# Side-chain swaps in a minibinder against a DUF2470 protein

The target was a DUF2470 domain-containing protein from *Sinimarinibacterium flocculans*, possibly a single domain of it.

Target sequence: MNTRAGDASGASIEELCAALCTRWGAGHTPATTSTGGLQLRTPDQGLIDVQVHGDELALSAAHWPTVNEHGFKRSFSRTLTARVNATRDVDVIARDLERRLLRPYATALQEARRQAAEYRRLIADICAVLDRVGLDAADRHVLGRRLQAHKPHGALDHNGTRLPTTSVTTVAVREDDSAVGAVEVRGLSLAEVEAVHGFVSELTARRRPVLRLAS

Starting minibinder: SGVHRFYFEVFIDALRNEGVDPAVLDQLRRMFEELMRRTGGRPTYEEFKRLMERLYEIVKKYFIRRGDPDVDQLIEQLKALVDKLLDNVKKALQ

Folding the sequences together gives this model.
């Protein structure tokens, strides 16, 4: 079948998108945005935006996982685009896009979802650690890639003496999605300063890196 | 007095870690120190709240002019930071 791909007519472009989805097979369907823009659905719930510029179609991967939890927000998007001449034979366009766009998108989307799941676990682990040490959500905040938690004053003992406190705790998510923490402790006696240094020396003597939360 | 300075320093540290221009941080610090001087180190909650709202607007404008791709997210986080710091100061002063 030598059907020329669409011209400036909207109906012609919709017919081309349907024909491409037929060639690609099950799970590929035409779609529209809320504003009437053209999209293509993929079997793994991906979306591809379709824009028409004269005789050229510009297609771009449009759906990527996002994490928005505990004050952290991150999109795992990639730039993945292809341009084709819409006047070419539809079978040729379909094979070209499968190689240049669909297969790379499926692979990248799977990897992005893996990365998003790992990031979600990391954030949950960070928050669980803070919860276990009594630094709940009211005492913490996120800006950029950093979470900070605060306790300005230690509790009072039964004699009214102020106990030491972890006055500021910071956890940063690095670009490699590892977590690095810092803790400021205030109100230590001299003996307690020595004890804290001894504990840190013990940690370093184990010759383990700071535990990376679920990579 | 100590509570106001503690949470102001938390605010400054968060901004520094986000790469805010040192000149902007210096401006914010001068505004805080003037409030502390004027109030003898004991601002009311309302005086501190008014200062933090002014600091928020300065930093918000700075993020917008810097043109970050995620500026709307940063502004949401900045607002949440200021609100939490104010809540913590209010509780500490009651």

The site consisted of target strands and loops, chiefly around Lys73 and from Ala137 to Pro152. The 94-residue binder faced it with helices 1 and 4. All structures and binding changes were computed, and none was checked by measurement.

Swaps always refer to binder residues. Each mutant was compared with the parent sequence, meaning the best design up to that point.

## Val10Arg + Gln73Met

The model suggested that Val10Arg + Gln73Met raised affinity. On helix 1, Val10 had only grazed the target, whereas the longer arginine lay against target His150 and Val168, despite the like charge of target Arg186 nearby. On helix 4, methionine extended position 73's contact from target Lys73 to Arg74 and Ser75. Broader packing may explain the gain, though neither swap was tested alone. This mutant became the parent sequence.

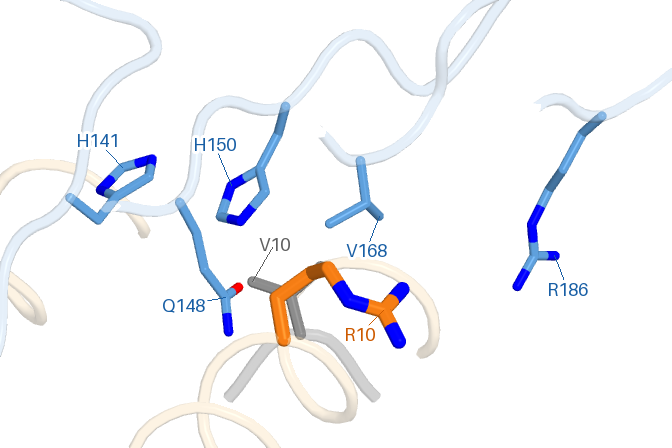
Val10Arg near target His150, Val168 and Arg186, with the old side chain gray, the new one orange and target residues blue. Dashes in these pictures mark polar contacts in a single prediction; the text goes by what most predictions agree on, which may be fewer bonds.

## Leu81Asn

Leu81Asn was predicted to be a stronger binder than its parent. Leucine on helix 4 had rested against target His141 and Leu143. Asparagine gave up the Leu143 contact but stayed against His141 and hydrogen-bonded to it. A small amide thus seemed to suit this histidine better than a hydrocarbon did. The swap was kept.

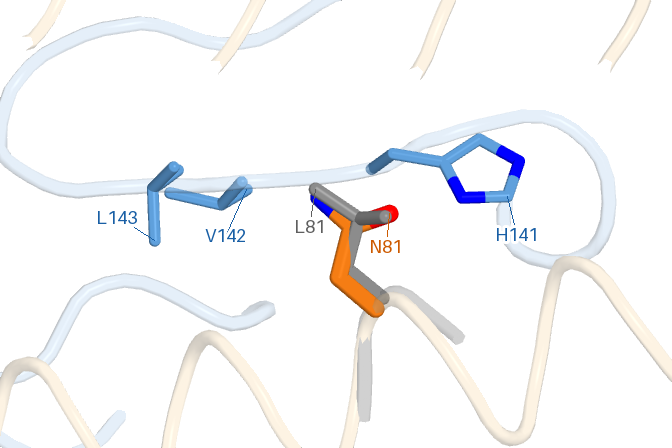
Leu81Asn beside target His141, Val142 and Leu143.

## Ala14Val + Ile64Glu + Asn88Leu

For Ala14Val + Ile64Glu + Asn88Leu, computed binding was far worse, and no reliable pose emerged. Ala14 had lightly touched the target, while Ile64 on helix 3 had made no steady contact. Asn88 had hydrogen-bonded to the backbone of target Ala138, which a leucine side chain cannot do. That loss, or a new charge disturbing the binder's fold, could have contributed. The parent stayed.

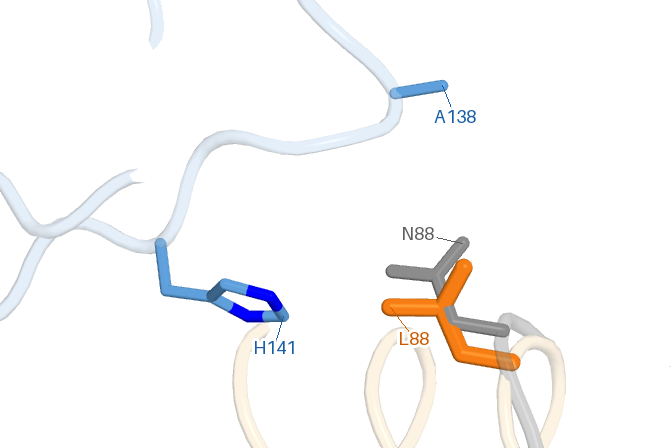
Asn88Leu near target Ala138 and His141.

## Tyr7Phe + Arg10Lys

Tyr7Phe + Arg10Lys likely meant much worse binding. Both helix 1 positions stayed against target His150; phenylalanine added contact with target Pro152, and lysine formed a salt bridge with target Glu184. On helix 4, however, Asn81 and Asn88 lost their hydrogen bonds to the target. Local gains were perhaps outweighed by these distant losses, and the mutant was dropped.

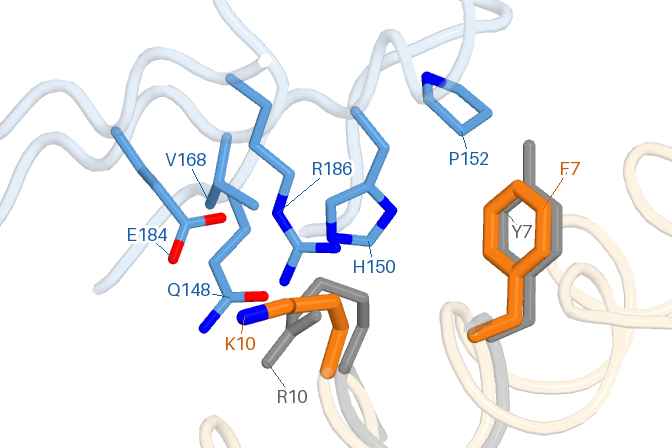
Tyr7Phe + Arg10Lys near target His150, Pro152 and Glu184.

## Phe6Tyr + Asp13Ser + Ala14Val

In the model, Phe6Tyr + Asp13Ser + Ala14Val left affinity far higher than before. Tyrosine only brushed the target His150 and Pro152 that phenylalanine had lain against, and serine preserved aspartate's hydrogen bond to target Gln148. Valine packed against target His141, Leu143 and Gln148, where alanine had barely reached, and its backbone hydrogen-bonded to Gln148.

Binder Arg10 also gained a salt bridge with target Asp139 and a hydrogen bond to target His141. Helix 1 appeared to have settled more favorably, but no single swap could be credited; Ala14Val had also been part of a much weaker mutant. All three were carried forward.

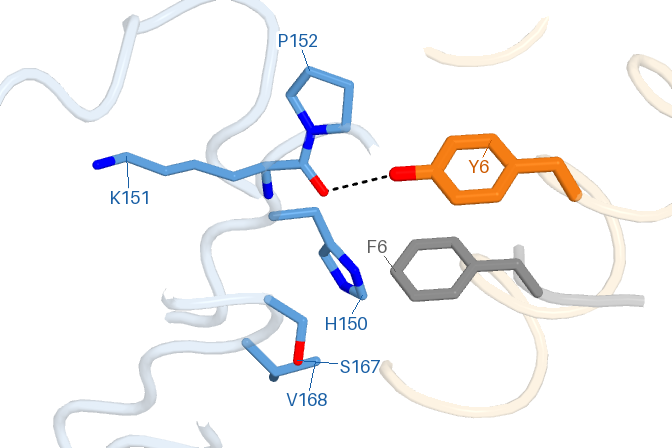
Phe6Tyr near target His150, Lys151 and Pro152.

## Arg10Gln + Lys84Trp

Arg10Gln + Lys84Trp was modelled as a much weaker binder, without a dependable pose. Neutral glutamine could not reproduce arginine's salt bridge with target Asp139. On helix 4, Lys84 had hydrogen-bonded to the backbone of target Ala137 and Arg140, an arrangement a rigid indole would struggle to copy. Neither swap was kept.

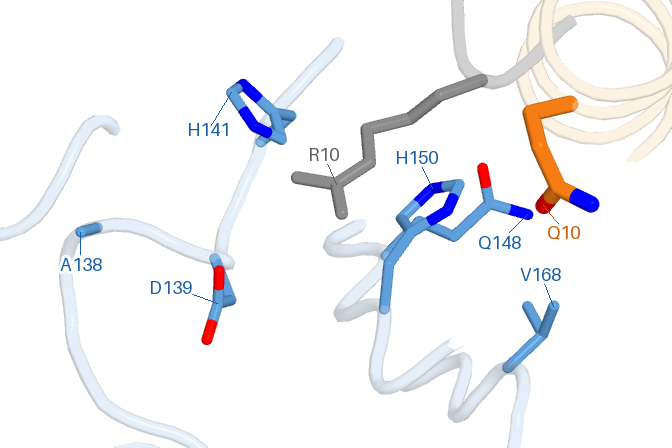
Arg10Gln near target Asp139, His141 and His150.

## Glu18Arg + Gln77Tyr + Lys84Gly

With Glu18Arg + Gln77Tyr + Lys84Gly, predicted binding fell sharply and the binder's placement became uncertain. Glu18 on helix 1 had touched target Leu143, and Gln77 on helix 4 had hydrogen-bonded to the backbone of target Gly71 and Gly144. Tyrosine may have been too bulky there, while glycine removed Lys84's side chain altogether. The parent was retained.

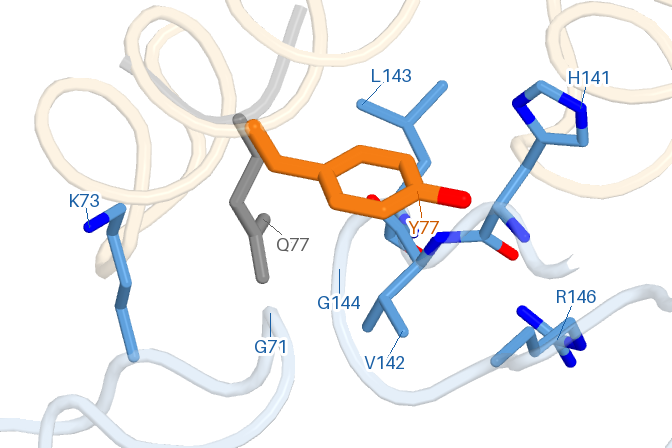
Gln77Tyr, overlaid on the parent's pose, near target Gly71, Leu143 and Gly144.

## Arg10Lys + Leu74Ile + Asn81Phe

The forecast for Arg10Lys + Leu74Ile + Asn81Phe was much worse binding. Isoleucine on helix 4 maintained leucine's contact with target Leu143. Lysine still touched target His150 but lost arginine's bonds to target Asp139 and His141. Phenylalanine lay against His141 without asparagine's hydrogen bonds to it and to the target Val142 backbone. Preserving charge and packing apparently could not replace these polar links, and the mutant was set aside.

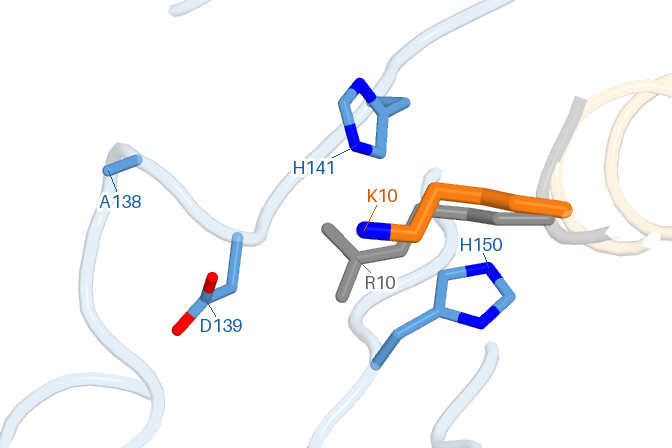
Arg10Lys near target Asp139, His141 and His150.

## Met73Lys + Asn81Ser

The model put affinity far lower for Met73Lys + Asn81Ser and could not place the binder with confidence. The new lysine brought positive charge to where methionine had lain against target Lys73 and Arg74, inviting repulsion. Serine was possibly too short to reproduce Asn81's hydrogen bonds. Both swaps were discarded.

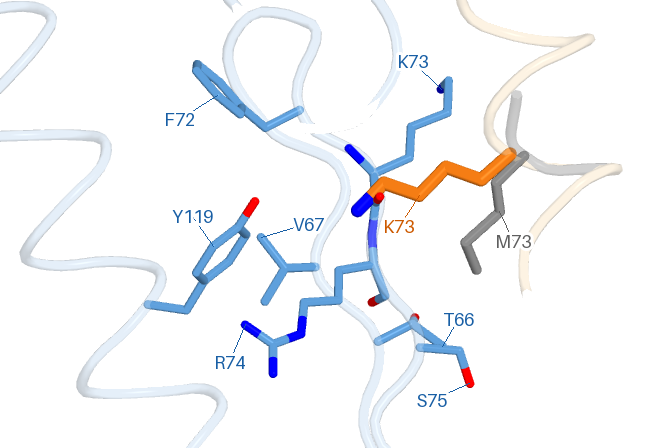
Met73Lys, overlaid on the parent's pose, near target Lys73, Arg74 and Ser75.

## Glu76Asp + Lys84Met + Asn88Tyr

Glu76Asp + Lys84Met + Asn88Tyr, all on helix 4, gave a much weaker predicted binder. Aspartate kept glutamate's salt bridge with target Lys73 but not its packing. Tyrosine preserved the hydrogen bond to the target Ala138 backbone. Methionine still touched target His141 but lacked lysine's amine and its backbone hydrogen bonds, a plausible source of the decline. The parent stood.

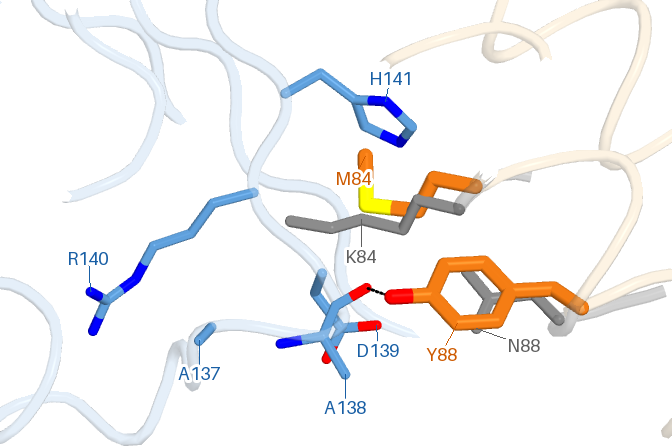
Lys84Met + Asn88Tyr beside the target segment from Ala137 to His141.

## Asn17Ser + Gln77Glu + Asn81Leu

For Asn17Ser + Gln77Glu + Asn81Leu, modelled binding was far worse, with no trustworthy pose. Serine shortened a helix 1 side chain that had rested on target Arg146. Glutamate matched Gln77's shape but could not donate hydrogen bonds to backbone carbonyls, and leucine undid the earlier favorable swap at position 81. None was adopted.

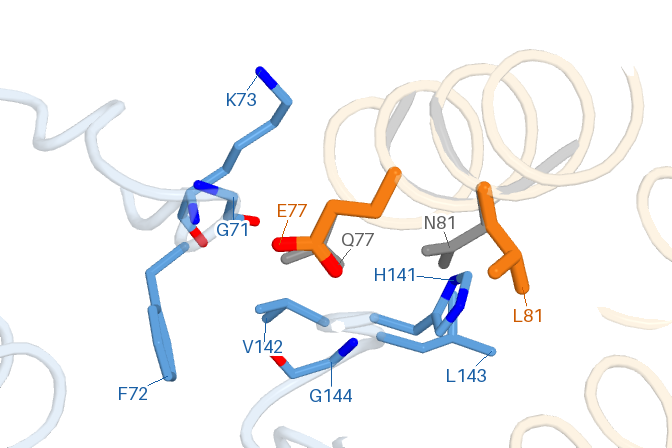
Gln77Glu + Asn81Leu, overlaid on the parent's pose, near target Gly71, His141 and Gly144.

## Leu85Val

Leu85Val likely brought no change in binding. Neither side chain at this helix 4 position touched the target steadily, which fit the outcome, although binder Asn81 lost its packing against target His141. Leucine was retained.

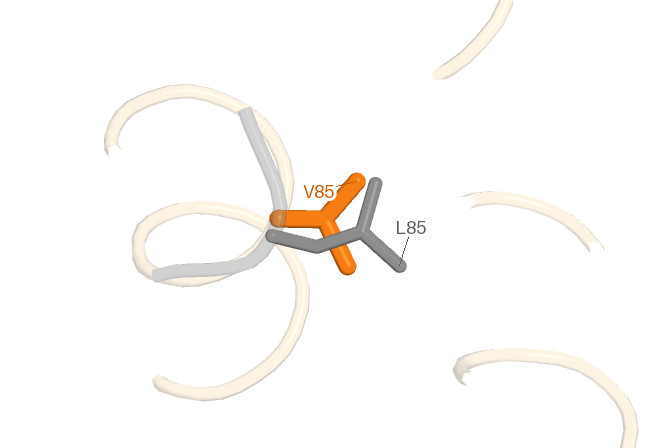
Leu85Val, with no target residue close enough to be drawn.

## Lys84Arg

According to the model, Lys84Arg left affinity far lower. Arginine kept the hydrogen bonds to the backbone of target Ala137 and Arg140, but lost lysine's packing against target Ala138 and His141. Binder Asn81 also stopped packing against His141. This isolated swap suggested that lysine's slim shape mattered alongside its charge. Lysine stayed.

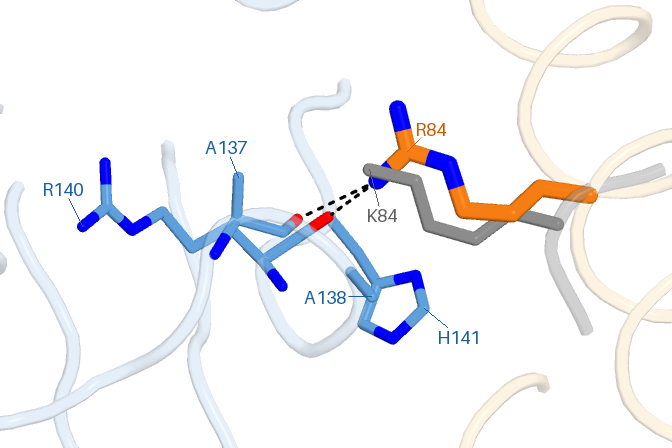
Lys84Arg near target Ala137, Ala138, Arg140 and His141.

## Leu15Phe + Glu76Asp

Leu15Phe + Glu76Asp was expected to bind much more weakly than its parent. Phenylalanine on helix 1 pressed against target Leu143, which leucine had only grazed, and aspartate maintained glutamate's contacts with target Lys73. Yet binder Arg10 lost its links to target Asp139 and His141, perhaps because the larger ring shifted helix 1. The mutant was not taken forward.

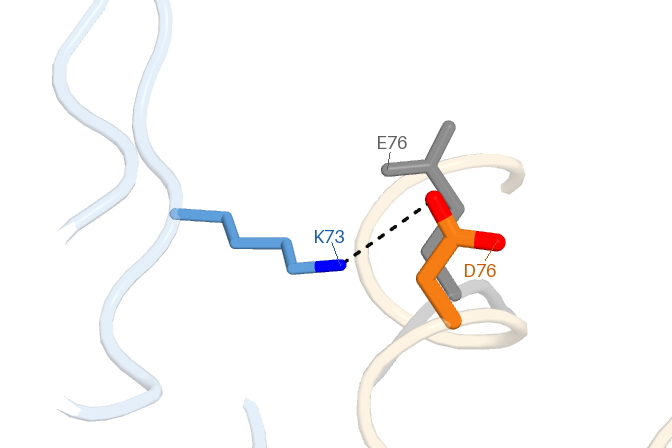
Glu76Asp beside target Lys73.

## Glu18Thr + Gln77Arg + Leu78Met

Glu18Thr + Gln77Arg + Leu78Met came out with far worse predicted binding and no convincing pose. Glu18 had rested on target Leu143, and Leu78 on helix 4 had skimmed it. Arginine may have been too long for Gln77's place between target Gly71 and Gly144, though its effect was not isolated. The parent was unchanged.

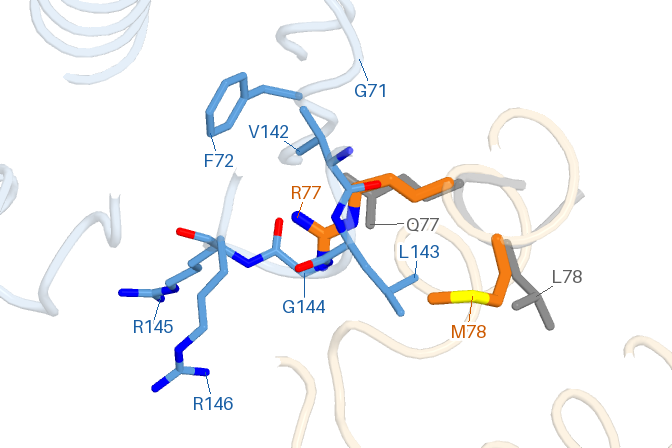
Gln77Arg + Leu78Met, overlaid on the parent's pose, near target Gly71, Leu143 and Gly144.

## The resulting design

The best design carried Phe6Tyr + Val10Arg + Asp13Ser + Ala14Val + Gln73Met + Leu81Asn. It was predicted to bind far better than the start, with a confidently modelled interface.

Final sequence: SGVHRYYFERFISVLRNEGVDPAVLDQLRRMFEELMRRTGGRPTYEEFKRLMERLYEIVKKYFIRRGDPDVDMLIEQLKANVDKLLDNVKKALQ

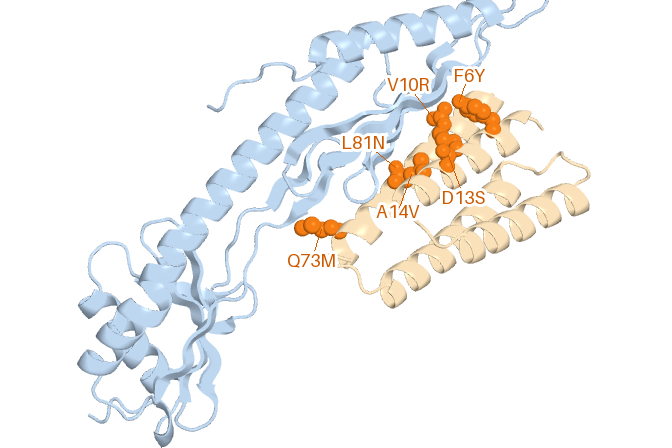
The final complex, with the target pale blue, the binder pale orange and side chains that differ from the start as orange spheres.

## What this target wants from a binder

The predictions favored well-fitted polar side chains along helix 4: Gln77 for the backbone of target Gly71 and Gly144, Asn81 for target His141 and Val142, Lys84 for the backbone of target Ala137 and Arg140, and Asn88 for that of target Ala138. Single swaps supported Asn81 and Lys84 directly; the other preferences were inferred from combined swaps and contacts.

On helix 1, the favored design used Arg10 to reach target Asp139 and His141, a small polar Ser13 at target Gln148, and Asn17 at target Arg146. Binder Val14, Phe63 and Leu74 supplied hydrophobic packing around target Leu143, while uncharged Met73 and acidic Glu76 met target Lys73.

The predictions argued against trading these hydrogen bonds for bulk, and probably against positive charge at binder position 73 or a large ring at 15. Even conservative swaps called for caution: arginine at 84 and both mutants with lysine at 10 were predicted to bind far more weakly.